Researcher: This site mixes exposed hydrophobic side chains with charged groups and bare loop backbone, so a binder has to cover greasy patches without stranding polar atoms. The target is a peptidoglycan-binding domain-containing protein from Streptomyces, and the binder is a nanobody, numbered sequentially rather than by an antibody scheme.

Target: MSAVLACGVAVSPSAGAAVRPTCNTTKAVSVTSGHSVTVPAYGSSKNSTCKLVLNRSTENPAVKALQRSLKNCEGYSYLDVDGFYGPQTYLAVEALQKKYKLDPDGIYGPNTRDSMKHYSSTLGCARL

Starting nanobody: QVQLQESGGGLVQAGGSLRLSCAASGTISNIYFMGWYRQAPGKERELVAGITTDDTTLYADSVKGRFTISRDNAKNTVYLQMNSLKPEDTAVYYCAVKNPEYEGRGDGESYWGQGTQVTVSS

The predicted pose of the binder on its target:
Amino acid sequence: MSAVLACGVAVSPSAGAAVRPTCNTTKAVSVTSGHSVTVPAYGSSKNSTCKLVLNRSTENPAVKALQRSLKNCEGYSYLDVDGFYGPQTYLAVEALQKKYKLDPDGIYGPNTRDSMKHYSSTLGCARL
Amino acid sequence: QVQLQESGGGLVQAGGSLRLSCAASGTISNIYFMGWYRQAPGKERELVAGITTDDTTLYADSVKGRFTISRDNAKNTVYLQMNSLKPEDTAVYYCAVKNPEYEGRGDGESYWGQGTQVTVSS
């Protein structure tokens, strides 16, 4: 007897429980012909809808990209590009969010990504 | 929604100590950051100290070595031990709780206490 019909019910996460992954890589995003900015991204698909939060225990290339943009494009010249989202990075993101009239929560995510300028080795700085 | 209950503020002489407490209740499964901000008259609200669920701590330079943040996971409570208090520490202290999984006008959702007055007399 071969009963091969299996109806799996996919359990969708609730809308109020959606989880953004932590950025762990970078993505080059085209901003004009021949030029790109480098933004934090997640996974092999390089999904730039991801977050970065205070975390001093893990060096992260996505954090390096954020720090480079904050340092070179947003005026936080005192920042080290060390890959650790430490107190100085948290305070810089919080200040940046105030500047762009976002809630100053110190969390890098899609709203901060879309508001800030990002570093380009060939163009300088641009927004998405 | 998260509800915050603050306690521990008051009047103290310079050089003294206070301990602030903030208990979180409600929908707390997504709380990532608990911390303290302060606001003196005529000044912007500023970070004092914060702690994450993985025990990463953050302190303003002005309080390092004098203030210690800690938390009790079983009670969802954050504490701020404030030693060697100075008149410059006089402010309303606000508990803050942040959830990186919900968006407002930033990239997470922030919940704030009503504030507790700390007054340090010389």
């Amino acid at each position: 007897m071969s009963a091969v019909l299996a109806c799996g019910v996919a359990v969708s996460p609730s809308a109020g429980a959606a989880v953004r992954p932590t950025c762990n890589t970078t993505k080059a995003v085209s901003v004009t012909s021949g030029h790109s900015v480098t933004v934090p991204a997640y996974g092999s698909s390089k999904n730039s809808t991801c977050k970065l939060v205070l975390n001093r225990s893990t060096e992260n290339p996505a954090v390096k990209a954020l720090q480079r943009s904050l340092k070179n494009c947003e005026g936080y010249s005192y920042l080290d590009v060390d890959g650790f989202y430490g107190p100085q990075t948290y305070l810089a993101v919080e200040a940046l969010q105030k500047k762009y009239k976002l809630d100053p929560d110190g969390i890098y995510g899609p709203n901060t990504r879309d508001s800030m300028k990002h570093y380009s080795s060939t163009l300088g700085c641009a927004r998405l | 929604q998260v509800q915050l209950q603050e306690s521990g503020g008051g009047l103290v002489q310079a050089g003294g100590s206070l301990r602030l407490s903030c208990a979180a209740s409600g929908t707390i499964s997504n709380i990532y950051f608990m911390g303290w901000y302060r606001q003196a008259p005529g000044k912007e609200r500023e970070l004092v100290a914060g702690i994450t669920t993985d025990d990463t701590t953050l302190y303003a330079d002005s309080v390092k070595g004098r203030f210690t943040i800690s938390r009790d996971n079983a009670k969802n409570t954050v504490y701020l031990q404030m030693n060697s208090l100075k008149p410059e520490d006089t402010a309303v202290y606000y508990c803050a709780v942040k959830n990186p999984e919900y968006e407002g006008r930033g990239d997470g959702e922030s919940y704030w206490g009503q504030g507790t007055q700390v007054t340090v007399s010389s």

Modeller: Every structure and binding effect here is computed, a judgement of a modelled interface rather than a measurement. Each mutant is compared with the template, the best design so far.

Researcher: What does F33Y/T52W/T56Y do? Binder F33 grazes target Y90, T52 packs on target L54, and T56 on target L54 and R56.

Modeller: It gives a large predicted loss, with no reliable pose. The bigger side chains may crowd the target's L54 loop, but no single swap can be blamed.

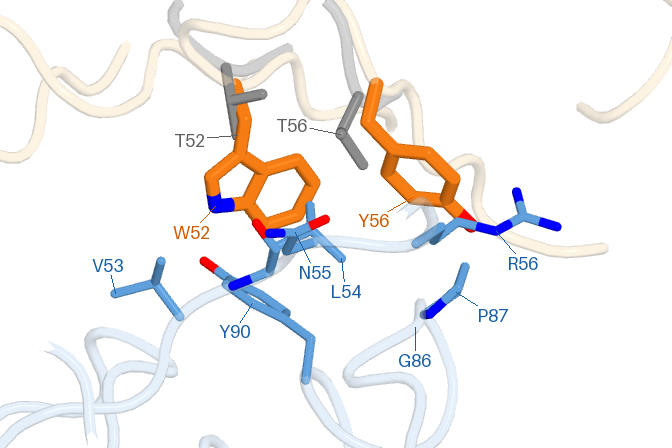
T56Y and T52W laid onto the template's pose near target L54, R56 and P87, with old side chains gray, new ones orange and target residues blue. In every panel, a dashed line is a polar contact in that particular model; a bond that most other predictions lack is treated as absent in the text.

Researcher: And Y32F/P100A/D107L? Binder Y32 touches target V53, and P100 target R20, K51 and I107. Binder D107 hydrogen-bonds to target T112 and the backbone of G109, N111 and T112.

Modeller: Predicted binding is greatly reduced, and the placement is uncertain. D107 seems to cap the start of a target helix, where backbone NH groups need acceptors. Leucine offers none, though the other swaps may contribute.

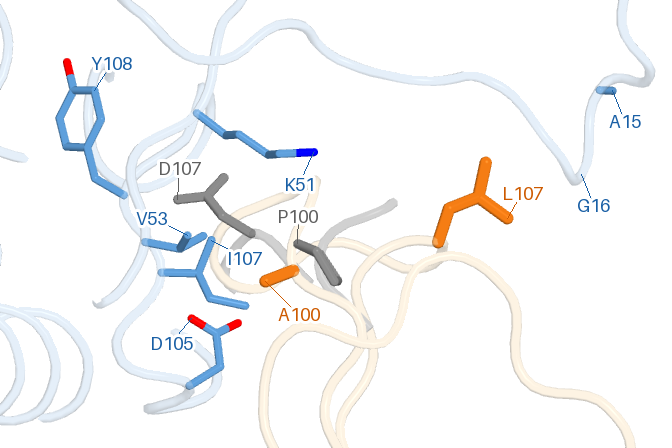
D107L and P100A laid onto the template's pose, with target K51, V53, D105 and I107.

Researcher: What about T57V/G104L? Binder T57 has no lasting contact, and G104 only brushes target N111.

Modeller: That mutant is predicted to bind more weakly. V57 grazes target P87, L104 finds no steady partner, and binder R105 loses its hydrogen bonds to the backbone of target K101 and D103. Replacing a flexible glycine may reshape CDR3.

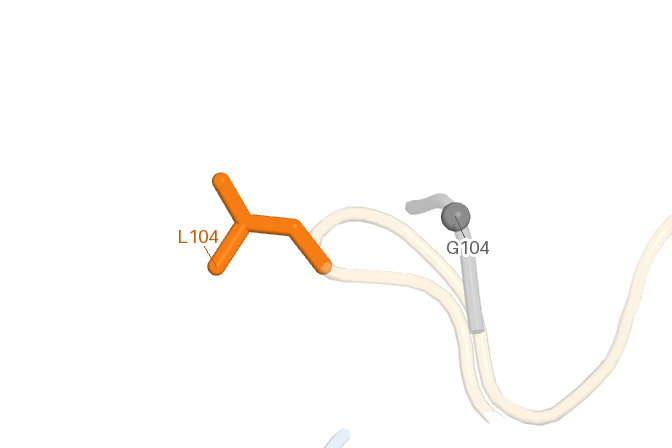
G104L, with the old binder laid onto the new pose and no target residue near enough to draw.

Researcher: Take L58Y/D107W. Binder L58 rests on target L54, P87 and Y90, while D107 sits at the start of that helix.

Modeller: The predicted loss is large, and no dependable pose emerges. Tryptophan cannot reproduce aspartate's hydrogen bonds, and tyrosine may overfill the space at 58; either could be responsible.

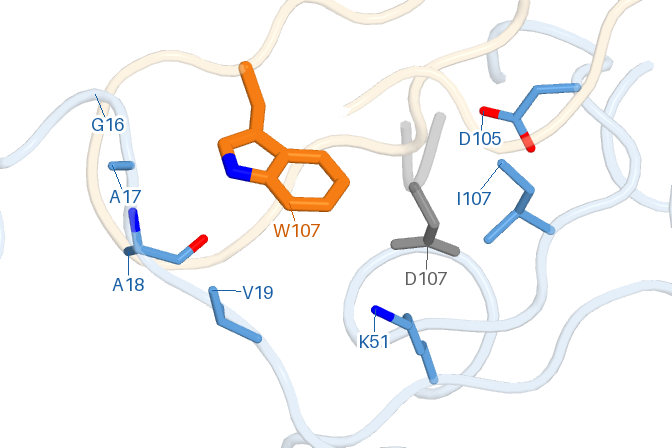
D107W laid onto the template's pose, with target V19, K51, D105 and I107.

Researcher: How does T56F fare? That CDR2 threonine lies against target L54 and R56.

Modeller: Predicted binding is essentially unchanged. The ring keeps both partners and reaches target N55, G86 and P87. An aromatic evidently fits here, but touching more residues earns nothing by itself.

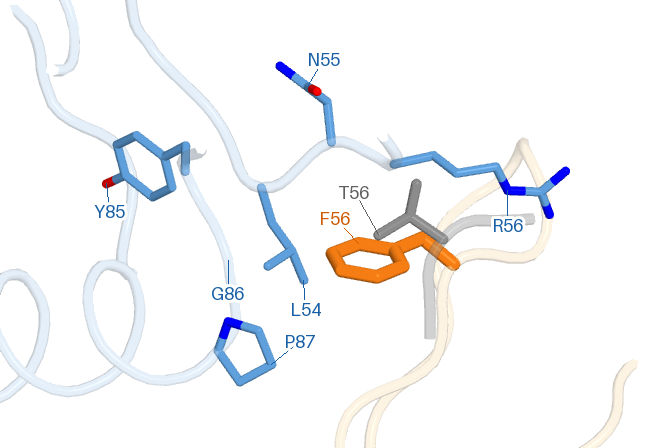
T56F beside target L54, N55, R56, G86 and P87.

Researcher: And T56S/D107N? These replace the threonine on target L54 and R56 and the aspartate bonded to target T112.

Modeller: The mutant is predicted to bind far more weakly, without a trustworthy pose. Asparagine keeps aspartate's shape but loses the charge and trades an acceptor for a donor, which probably suits the helix end poorly. Serine's missing methyl could also matter.

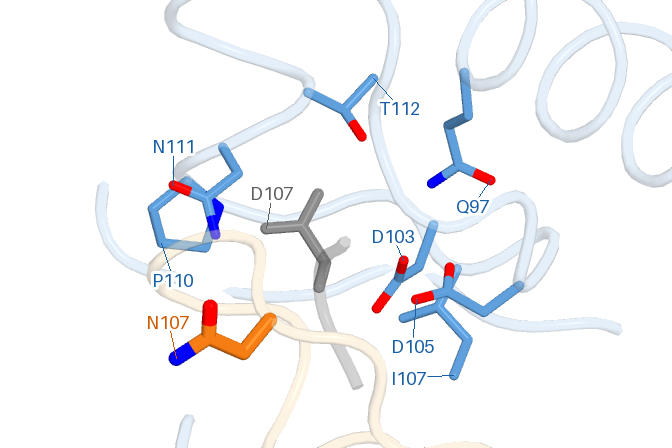
D107N laid onto the template's pose, with target D105, P110, N111 and T112.

Researcher: What of T56N/L58I/S110G? Binder T56 and L58 share target L54, and S110 skims target D105.

Modeller: Predicted binding stays about level. N56 packs on target L54 and N55, both it and binder T57 hydrogen-bond to target R56, and I58 adds target L91. G110 makes no steady contact, and binder D107 slips off target P110. Gains and losses may cancel.

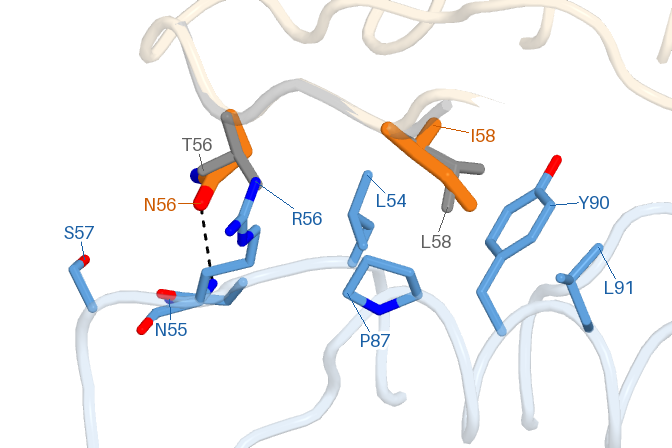
L58I and T56N among target L54, N55, R56, P87, Y90 and L91.

Researcher: Consider Y102P/D107Y. Binder Y102 has no steady partner, while D107 holds the target backbone around N111.

Modeller: Predicted binding falls sharply, leaving no credible pose. Proline may distort CDR3, but every mutant replacing D107 fares this way. That implicates the aspartate, although it is never swapped alone.

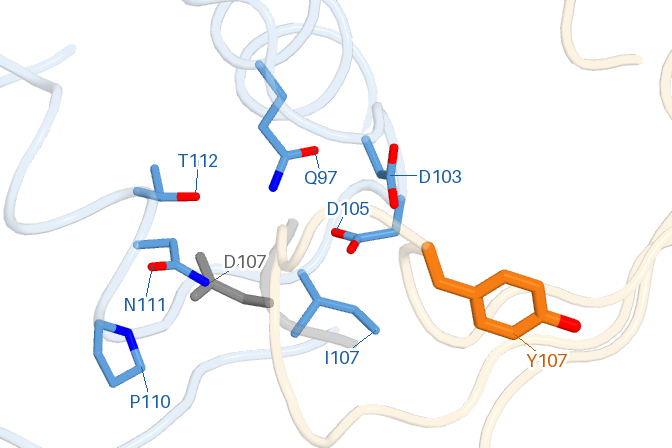
D107Y laid onto the template's pose, with target D105, P110, N111 and T112.

Researcher: What happens with D54S/E109T/S110T? Binder D54 grazes target N55, E109 has no stable contact, and S110 brushes target D105.

Modeller: That is a predicted gain, and this mutant becomes the template. S54 and T109 have no steady partners, and T110 still only brushes D105. Binder L58 picks up target L91, while binder E101 loses its salt bridge to target K51 and hydrogen bond to target R20. These contacts don't explain the gain; shedding negative charge might.

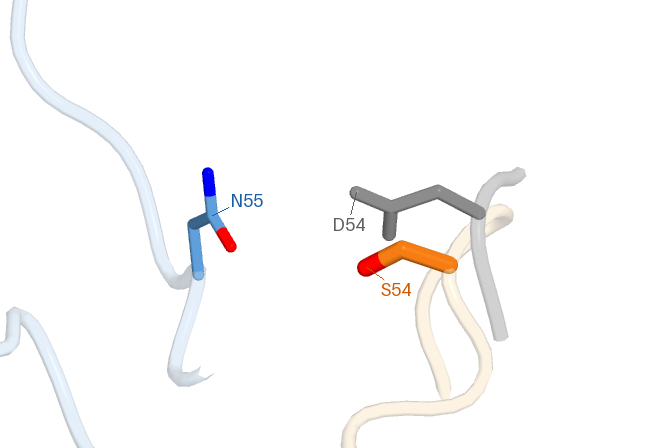
D54S near target N55.

Researcher: And N99S/P100L? In CDR3, N99 lightly touches target I107, and P100 now packs only on target K51.

Modeller: Predicted binding is improved, so both swaps join the template. S99 still grazes I107, while L100 spans target V19, K51 and V53. Binder N30 gains target V19 and binder Y32 bonds to target D105's backbone, though binder L58 and E101 leave target L91 and V19. Leucine covering the valines and lysine's hydrocarbon stem is a plausible cause, but it isn't isolated.

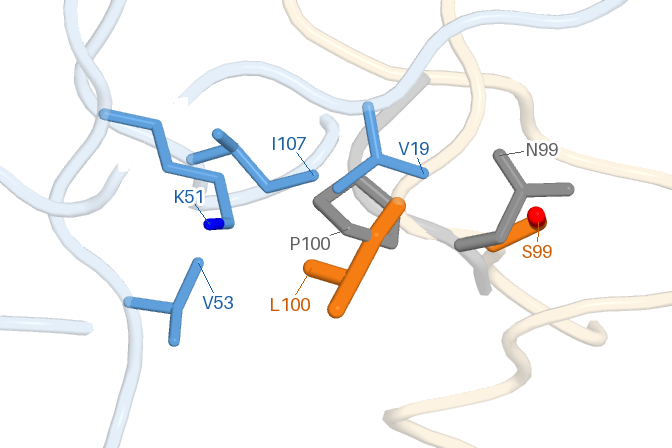
P100L and N99S with target V19, K51, V53 and I107.

Researcher: What about R105Y/G108A? Binder R105 and G108 hydrogen-bond through their backbones to target N111 and D105, respectively.

Modeller: Predicted binding is much reduced. Both bonds disappear: Y105 merely skims target R20, P110 and N111, and A108 packs on target I107. Binder D107 also loses its bond to target G109. The loop probably shifts, whether from the new ring or the lost glycine.

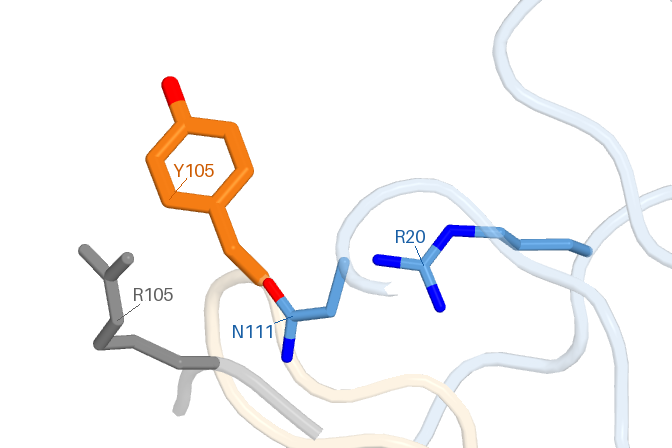
R105Y near target R20 and N111.

Researcher: How about L100M/G106W? Binder L100 covers target V19, K51 and V53, and G106 just reaches target R20 and N111.

Modeller: A large predicted loss follows, and the pose is unresolved. Tryptophan directly beside binder D107 seems the likelier disruption, though methionine cannot be cleared.

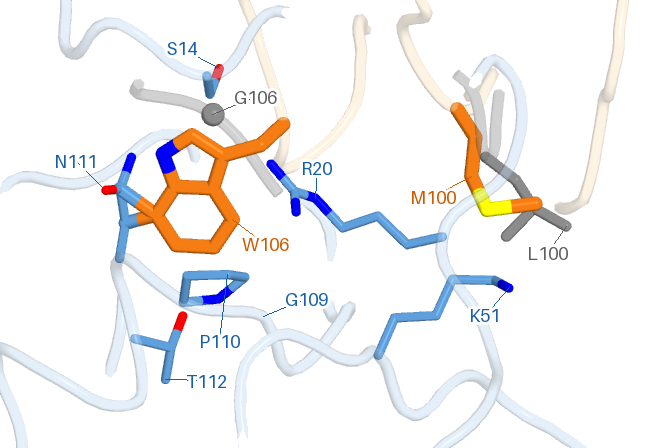
L100M and G106W laid onto the template's pose, with target R20, K51, P110 and N111.

Researcher: And T56I? The threonine still packs on target L54 and R56.

Modeller: This mutant is predicted to bind more tightly and becomes the template. I56 packs on target L54, N55 and R56. Phenylalanine and asparagine also reach N55 in earlier mutants without a gain, so that contact alone isn't the explanation. Isoleucine may suit because it keeps threonine's branched shape while being more hydrophobic.

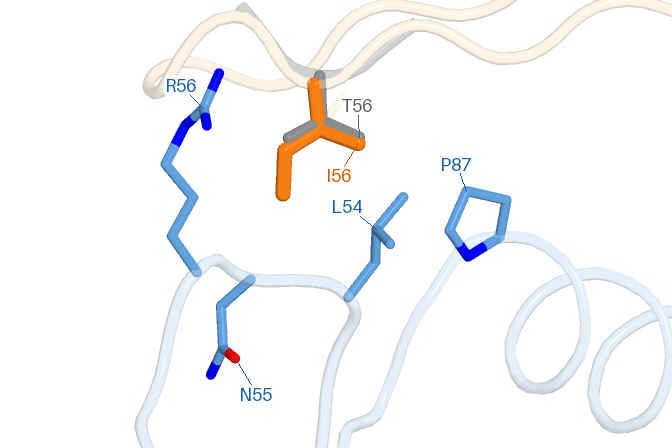
T56I with target L54, N55, R56 and P87.

Researcher: What does D55G/E101S do? Binder D55 grazes target R56, and E101 now rests on target A17.

Modeller: It leaves predicted binding about the same. G55 still grazes R56, and S101 keeps A17 and bonds to target G16's backbone. Binder L58 gains target L54 and binder G104 bonds to target R20, but binder L100 loses target V53 and binder R105 nears the like-charged target R113. Removing acids evidently isn't always a benefit.

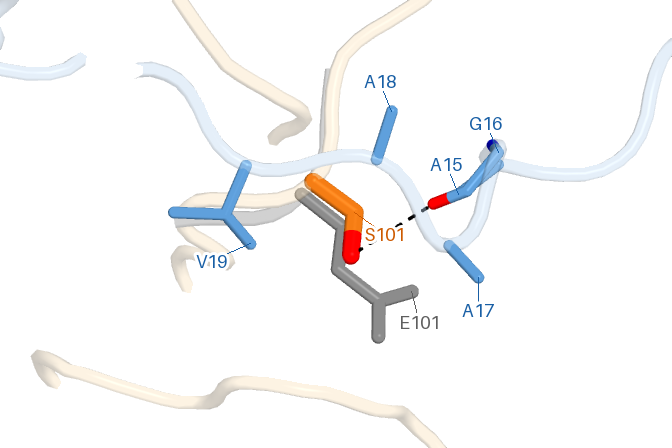
E101S beside target G16, A17, A18 and V19.

Researcher: And G106A? In this template, the glycine's backbone hydrogen-bonds to target R20.

Modeller: Predicted binding holds steady. Alanine keeps that bond, and binder G104 and L58 gain target R20 and L54. Binder Y37 and D107 lose bonds to target Y90 and G109, respectively. There seems to be room for a methyl, but no reward.

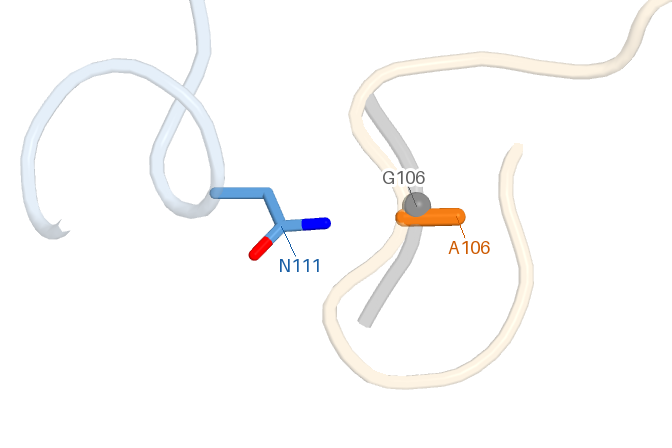
G106A near target N111.

Researcher: What about E101S by itself, replacing the glutamate on target A17?

Modeller: Predicted binding is effectively unchanged. S101 only skims target A17, A18 and V19, while binder L58 adds target L54 and L91, and binder L100 adds target I107. The glutamate appears dispensable in this template.

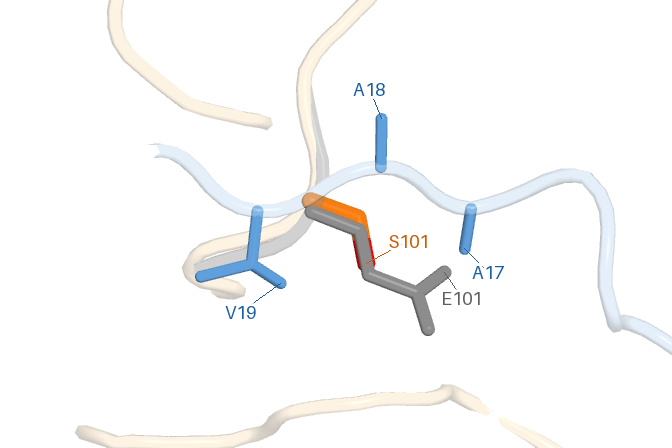
E101S alongside target A17, A18 and V19.

Researcher: Which design comes out best overall?

Modeller: The one carrying D54S/T56I/N99S/P100L/E109T/S110T. It is predicted to bind far more tightly than the start, with a confidently modelled interface.

Final nanobody: QVQLQESGGGLVQAGGSLRLSCAASGTISNIYFMGWYRQAPGKERELVAGITTSDITLYADSVKGRFTISRDNAKNTVYLQMNSLKPEDTAVYYCAVKSLEYEGRGDGTTYWGQGTQVTVSS

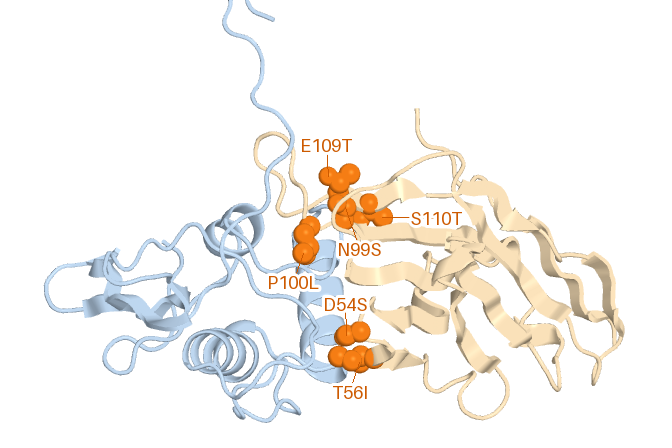
The whole final complex, with the target pale blue, the binder pale orange and side chains that differ from the start as orange spheres.

Researcher: So what does this target want from a binder?

Modeller: The predictions favor a polar core flanked by aliphatic packing. Keep aspartate at binder 107 to accept hydrogen bonds from target G109, N111 and T112, even though target D105 lies close. Binder K98 forms a salt bridge with target E94, and binder Y37 hydrogen-bonds to target Y90 and E94, though neither is varied here.

They also favor isoleucine at binder 56 against target L54 to R56, an aliphatic residue at 58 over target P87 and Y90, and probably leucine at 100 across target V19, K51 and V53. Neutral residues at binder 54 and 109 accompany a predicted gain, while 101 tolerates serine.

Keep the CDR3 stretch around D107 compact, with glycine at 104 and 108 and glycine or alanine at 106. Avoid adding bulk there or several aromatics at once around CDR2, bearing in mind that these warnings come from combined swaps.